# Fitting a two-helix minibinder to a Pseudomonas DUF3077 protein

The target is a DUF3077 domain-containing protein from Pseudomonas. Its binding site is a long, mostly helical surface where leucines, alanines and other nonpolar residues are interspersed with polar side chains.

Target sequence: MTTAPCFLDLLIRVDQDFPSEFAPGAHLTDEQTQQLERISNAAAQSVTTLTSGIAAVGEMLAWIGDKEEISGDALVSLGWLLNHLGETTCRLHDEARHAEYKLKTLPRSAPQNTTSPVRGAEVSQ

The binder has 64 residues and lays two helices along this site.

Starting sequence: MSKSEKKEKFKEAIEALIDVDKASTNFFKVILSPDSSSDELDDAQSAMNAAESDFKEAYAEFKQ

Backbone model:
Amino acid sequence: MTTAPCFLDLLIRVDQDFPSEFAPGAHLTDEQTQQLERISNAAAQSVTTLTSGIAAVGEMLAWIGDKEEISGDALVSLGWLLNHLGETTCRLHDEARHAEYKLKTLPRSAPQNTTSPVRGAEVSQ
Amino acid sequence: MSKSEKKEKFKEAIEALIDVDKASTNFFKVILSPDSSSDELDDAQSAMNAAESDFKEAYAEFKQ
């Protein structure tokens, strides 16, 4: 029996939970900005640590070397762990990248709509 | 050392890595919760850092 981490608890969907950087008039509130910064930072930390874990599992498997000391069931479980870590790492990397892009691209206040093409934001303030 | 000790350290390192994954998952739950306090965020960050440190130690013990 494999033990799968509770992967569904990672419900980060930056694309769905935050304004589209392509929507006219879109901007970030202070709360949204803070959340994106927290998501980006936490995702980068997790990617670094989980990637180190993947490498460590590989090195530990090379050290063991003798399949008779590790059961087939344990090997299947490790396979699922590596699969989960890889998928989680990939998802977190994508979410961090998208969070950073929104932080770089979206203004903190609603820009005034301008004619296309835009040479600069038209501001009512 | 012995094969039995090496296998035990292997299991401990794997368990510590699973704990890192759980701590990371919990950290994101706290970040995304609308009611999280600064203390809850700090606690979740500390737990993530502690799990990472524990994994590094377990892995080092496995290696020798």

Structures and binding changes alike come from computer prediction, with nothing measured in the lab. Each mutant is compared with the parent sequence, meaning the best design up to that point.

## Helix 2 and the middle of the site

Predicted binding after Gln45Ser is worse than that of the parent sequence. The binder's Gln45, on helix 2, hydrogen bonds to a target residue that happens also to be Gln45. Serine may be too short to do the same, but the mutant cannot be placed reliably on the target, so the cause is uncertain. Glutamine stays.

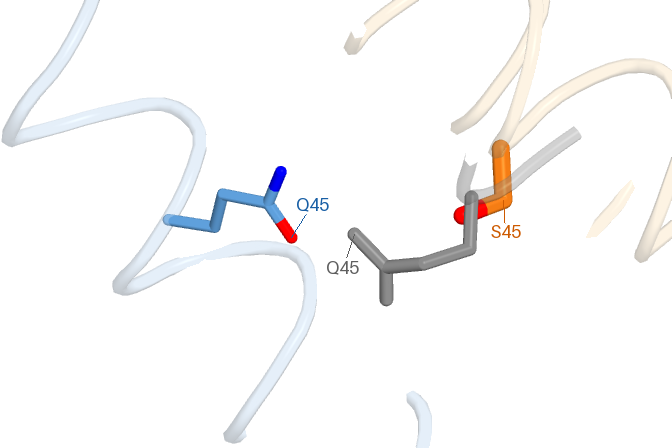
Gln45Ser beside target Gln45, with the old side chain in gray, the new one in orange and the target in blue. These views use one predicted model apiece and draw its polar contacts as dashes; only those that persist from model to model count as bonds in the text.

The Leu17Met mutant probably binds as strongly as the parent sequence, according to the prediction. Leu17, on the binder's helix 1, rests against target Gly53 and Leu85. Methionine keeps both and also reaches target Leu50 and Leu81, while binder Val20 loses touch with target Thr49. Either nonpolar side chain seems to suit the space beside the glycine, and leucine is retained.

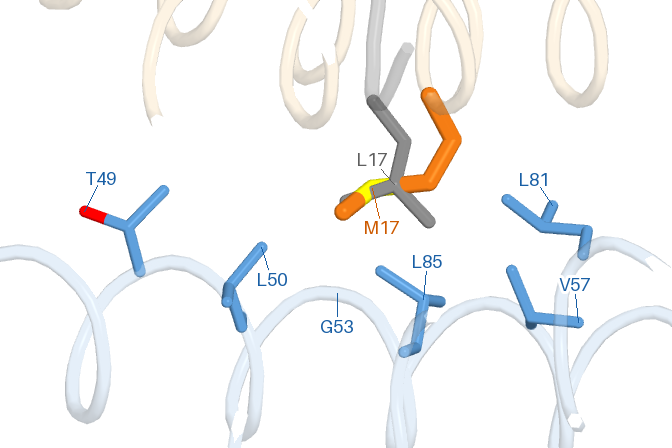
Leu17Met among target Leu50, Gly53, Leu81 and Leu85.

In the model, Tyr59Met renders the binder less sticky toward the target. Tyr59, on helix 2, lies against target Ala56 and Met60 and hydrogen bonds to target Glu59. Methionine has neither the ring nor the hydroxyl, which may explain the decline, although its own position is unresolved. The replacement is dropped.

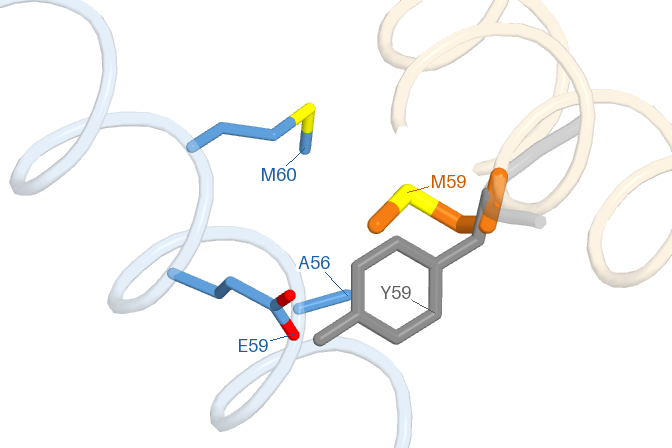
Tyr59Met with target Ala56, Glu59 and Met60.

## Around the target's Gln45 and Ser46

Phe28Asn, compared with the parent sequence, produces much tighter predicted binding. The phenylalanine on helix 1 touches target Leu10, Ile12, Ala42, Ala43 and Leu92, and asparagine trades this packing for a hydrogen bond to target Ser46. Other contacts shift too: binder Lys3 meets target Glu68, and binder Asp21 meets target Leu85.

A plausible reading is that the smaller, polar side chain lets the helix settle better, so a residue with many neighbors is not necessarily the best fit. Asn28 is carried forward.

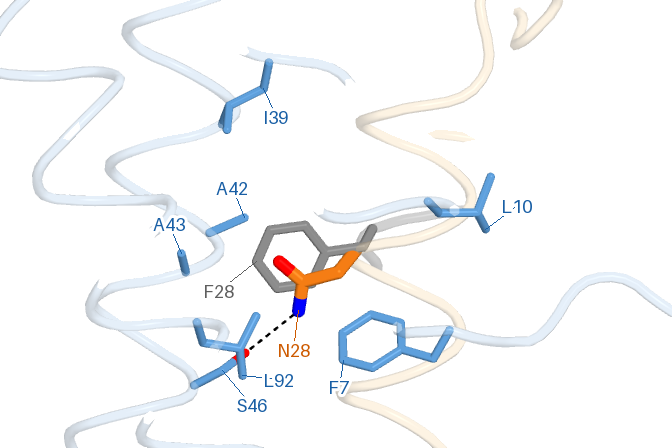
Phe28Asn with target Leu10, Ala42, Ala43, Ser46 and Leu92.

In this model, Asn49His appears to leave the binder far worse at binding the target. Asn49, on helix 2, hydrogen bonds to target Gln45, which histidine only grazes. The binder's Gln45 loses its bond to that residue as well, suggesting that the ring disturbs a small polar network. Asparagine stays.

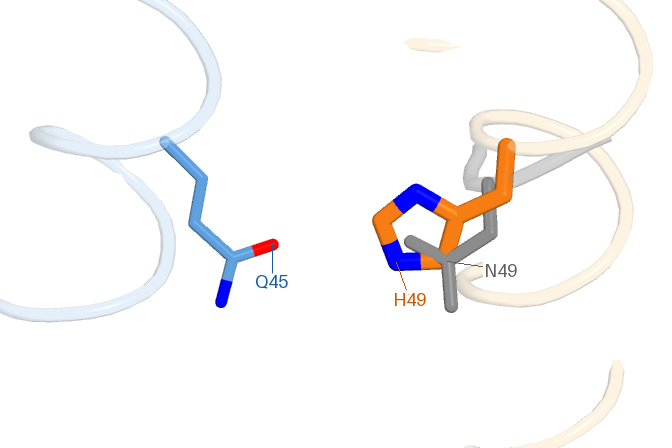
Asn49His next to target Gln45.

## Along the face of helix 1

Binding after Ile18Lys/Phe27Trp is predicted to be on par with that of the parent sequence. Lysine touches target Leu81 just as isoleucine does, while tryptophan keeps phenylalanine's contact with target Ala42 and extends to target Gln45. Some contacts disappear elsewhere, including that of binder Phe10 with target Leu78. The two replacements could each be neutral or could cancel, and the pair is not adopted.

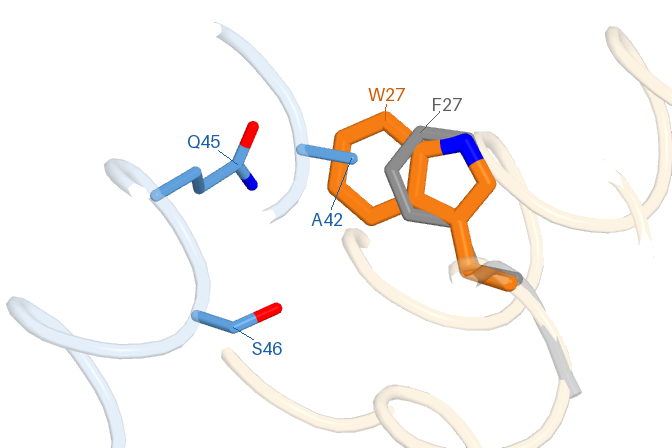
Phe27Trp, from the double mutant, with target Ala42, Gln45 and Ser46.

The Ile18Tyr mutant is expected to bind much less strongly. Tyrosine still meets target Leu81 and even adds a hydrogen bond to the backbone of target Ser77. Along the helix, however, binder Phe10, Thr25 and Ile31 lose their links to target Leu78, Phe7 and Gln35, respectively. Making room for the ring may shift the whole helix, and Ile18 remains.

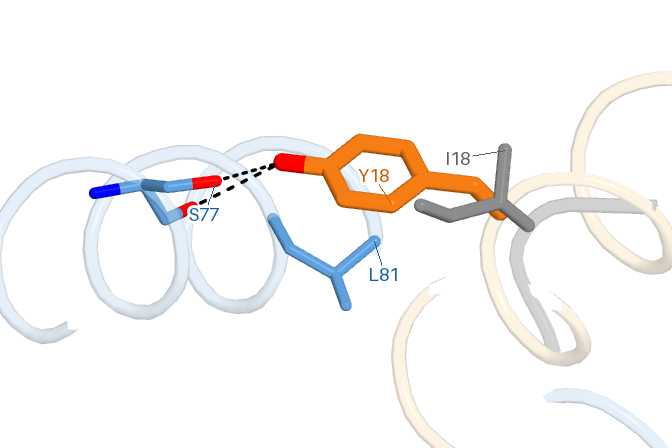
Ile18Tyr beside target Ser77 and Leu81.

Phe10Trp/Thr25Glu makes the modelled binder far less sticky. In the parent sequence, Phe10 nestles among target Met60, Ile64 and Leu78, and Thr25 leans on target Phe7. The mutant has no dependable binding position. Tryptophan might crowd the nonpolar cluster, or glutamate's charge might be unwelcome beside an aromatic ring, but the effects cannot be separated. Neither is kept.

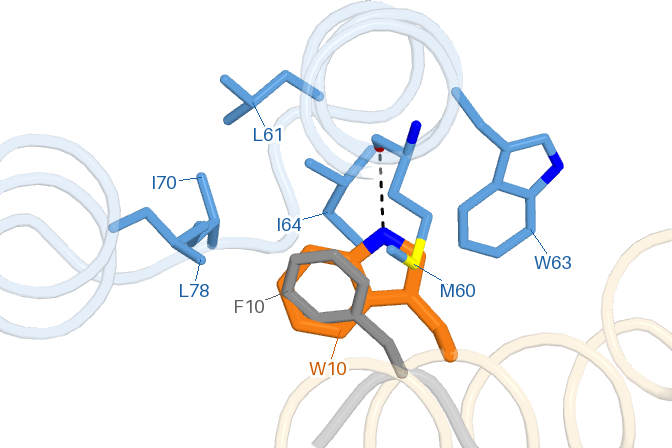
Phe10Trp among target Met60, Leu61, Trp63, Ile64 and Leu78.

Phe27Trp on its own produces tighter computed binding than the parent sequence. The larger ring again spans target Ala42 and Gln45, where phenylalanine reaches only Ala42, and this wider coverage probably accounts for the gain. The hydrogen bond between the two Gln45 residues vanishes, so it seems dispensable here. Since the same parent sequence gains nothing from Ile18Lys/Phe27Trp, Lys18 apparently offsets the benefit. Trp27 is carried forward with Asn28.

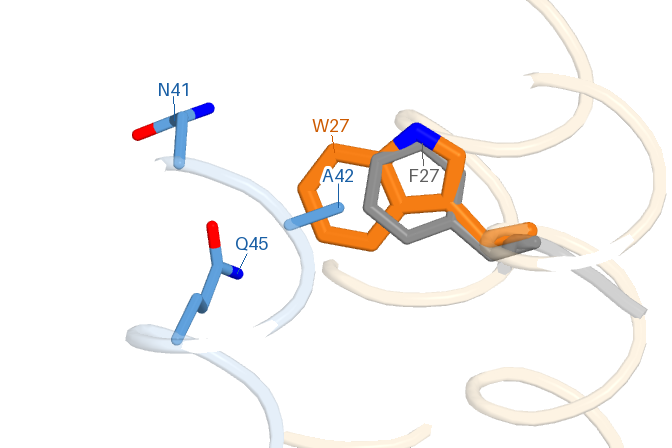
Phe27Trp with target Asn41, Ala42 and Gln45.

Leu17Thr/Ile31Asp appears in the prediction to leave the binder much worse at binding. Binder Leu17 sits against target Gly53 and Leu85, while binder Ile31 lies against target Arg38 and Ile39 and makes a backbone hydrogen bond to target Gln35. The mutant's placement is too uncertain to read. Both replacements put polar groups where nonpolar ones pack, so either could be responsible, and both are discarded.

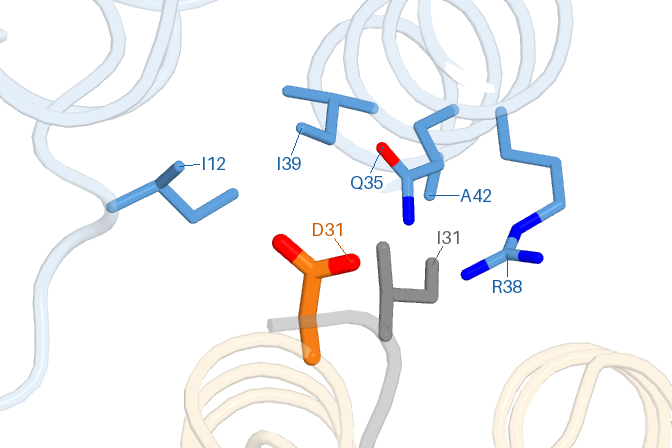
Ile31Asp with target Gln35, Arg38, Ile39 and Ala42.

Modelled binding after Ser24Ala is about level with that of the parent sequence. The binder's serine hydrogen bonds to target Ser46, whereas alanine merely brushes target Ser46 and Leu50. Binder Met48 now touches Ser46, which may compensate, or the bond may simply be worth little. Ser24 stays.

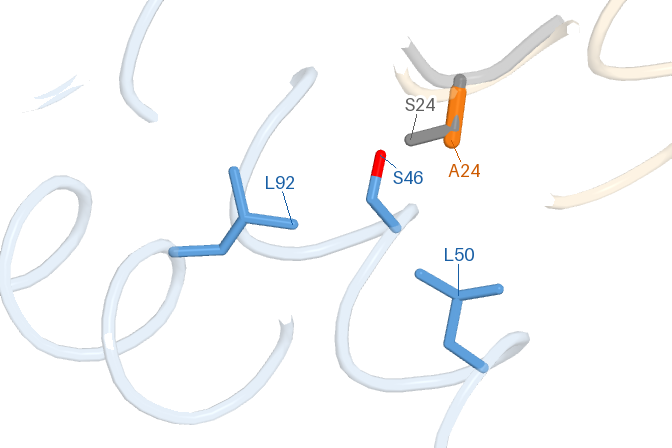
Ser24Ala near target Ser46, Leu50 and Leu92.

## The two ends of the interface

The Tyr59Leu mutant is predicted to bind less strongly. Leucine preserves the packing against target Ala56 and Met60 but cannot hydrogen bond to target Glu59, which instead forms a salt bridge with binder Lys63. With methionine also falling short, nonpolar bulk alone seems insufficient here. Tyrosine is retained.

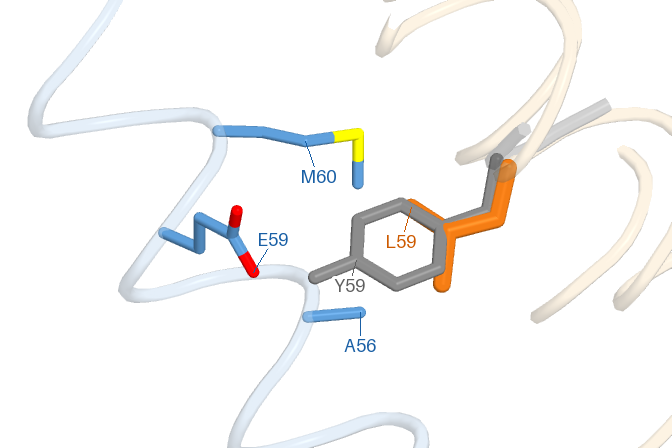
Tyr59Leu with target Ala56, Glu59 and Met60.

In the model, Lys3Ser/Ile31Val renders the binder stickier toward the target. At the start of helix 1, lysine's salt bridge with target Glu69 gives way to a hydrogen bond from serine to target Glu68. At the other end, valine keeps isoleucine's contacts with target Gln35, Arg38 and Ile39 and adds Ala42.

Binder Asn28 also gains packing against target Ala42 and Leu92 and a hydrogen bond to the backbone of target Ala43, which suggests closer seating. Neither replacement can be credited alone, and both enter the parent sequence.

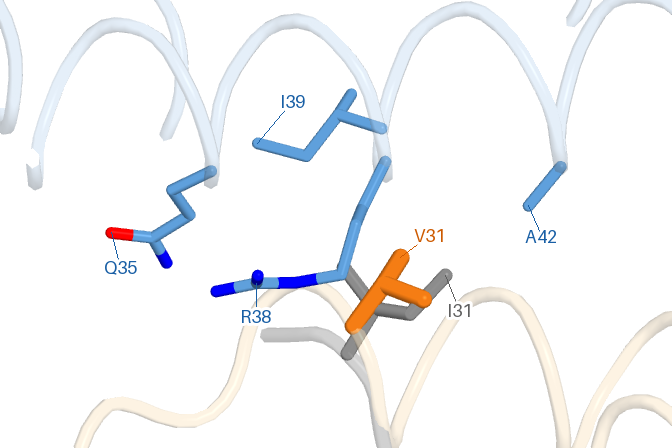
Ile31Val with target Gln35, Arg38, Ile39 and Ala42.

Against this updated parent sequence, Ser3Asp/Leu17Arg produces much looser predicted binding. No trustworthy complex emerges, so only the old contacts offer clues. Aspartate would bring a negative charge near serine's partner, target Glu68, and arginine would push a long, charged side chain toward target Gly53 and Leu85. Either could be costly, and the pair is rejected.

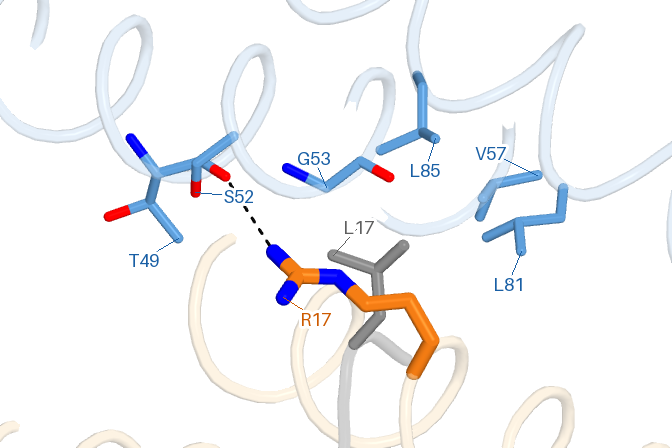
Leu17Arg among target Gly53, Val57, Leu81 and Leu85.

Leu32Val appears to leave the modelled binder no better or worse at binding. Leu32, at the end of helix 1, touches target Leu10 and Ile39 and makes a backbone hydrogen bond to target Arg13. Valine gives up Leu10, keeps the other two and adds a backbone bond to target Gln35. The exchange seems even, and Leu32 stays.

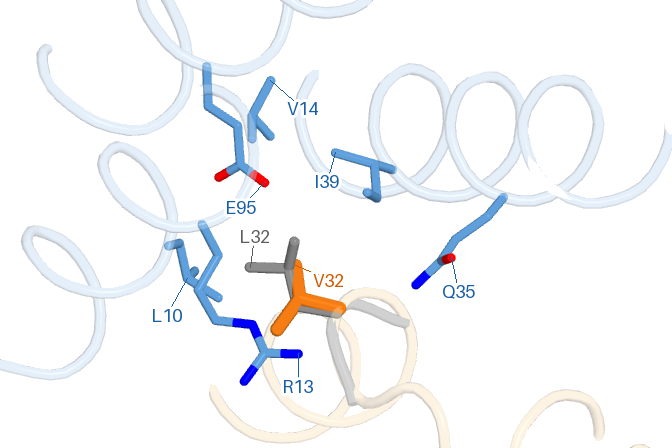
Leu32Val with target Leu10, Arg13, Gln35 and Ile39.

Computed binding after Leu32Ile is also on par with that of the parent sequence. Isoleucine holds on to target Ile39, loses Leu10 and moves the backbone bond from Arg13 to Gln35. All three branched side chains reach Ile39, which may be enough at this position. The parent sequence is unchanged.

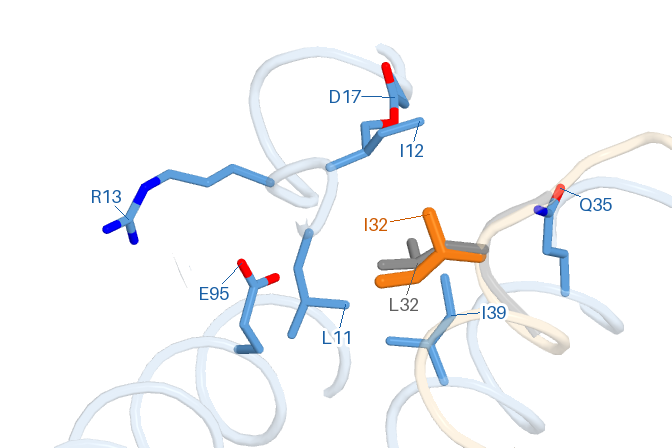
Leu32Ile with target Arg13, Gln35 and Ile39.

The Lys63Val mutant is expected to bind about as strongly as the parent sequence. Lys63, at the tip of helix 2, only skims target Glu59, and valine finds no consistent partner. The position probably contributes little either way, and lysine remains.

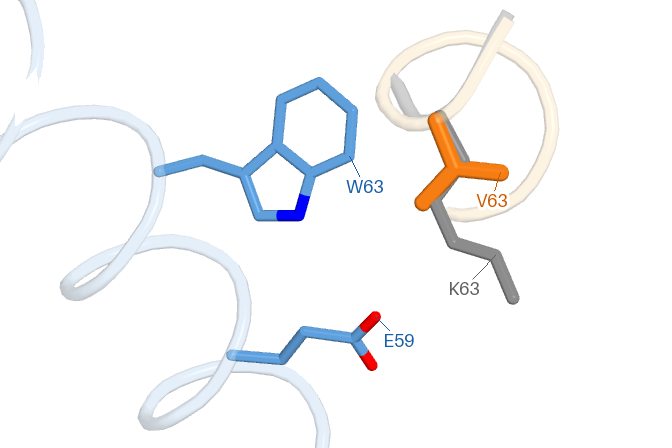
Lys63Val near target Glu59 and Trp63.

## The whole interface

The best design combines Lys3Ser/Phe27Trp/Phe28Asn/Ile31Val, all on helix 1. It is predicted to bind far better than the starting design, and its interface is modelled with confidence.

Final sequence: MSSSEKKEKFKEAIEALIDVDKASTNWNKVVLSPDSSSDELDDAQSAMNAAESDFKEAYAEFKQ

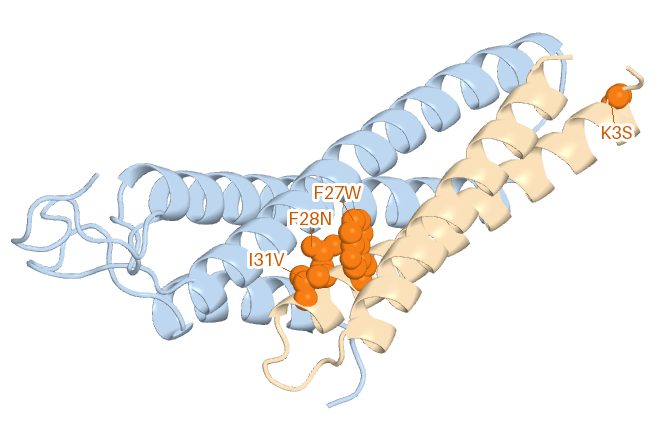
The final complex, with the target in pale blue, the binder in pale orange and the side chains that differ from the start as orange spheres.

The predictions most clearly favor a close fit around target Ala42, Gln45 and Ser46. On the binder, that means a compact, hydrogen-bonding asparagine at 28 rather than phenylalanine, beside a broad tryptophan at 27. Ser3 and Val31 are favored as a pair. On helix 2, Asn49 and Tyr59 supply hydrogen bonds to target Gln45 and Glu59, and glutamine is preferred to serine at binder position 45, for reasons the contacts leave unclear.

The binder's nonpolar contacts run through Phe10, Ile14, Leu17 and Ile18, with Phe55 and Phe62 alongside, although Ile14, Phe55 and Phe62 are untested. Position 17 also accepts methionine, 24 accepts alanine, 32 takes any of the three branched nonpolar residues, and 63 seems to matter little.

The predictions argue against tyrosine or lysine at binder position 18, histidine at 49 and purely aliphatic side chains at 59. With less certainty, because these replacements come only in pairs, they also discourage a larger ring at 10, polar or charged residues at 17, and acidic residues at 3, 25 and 31.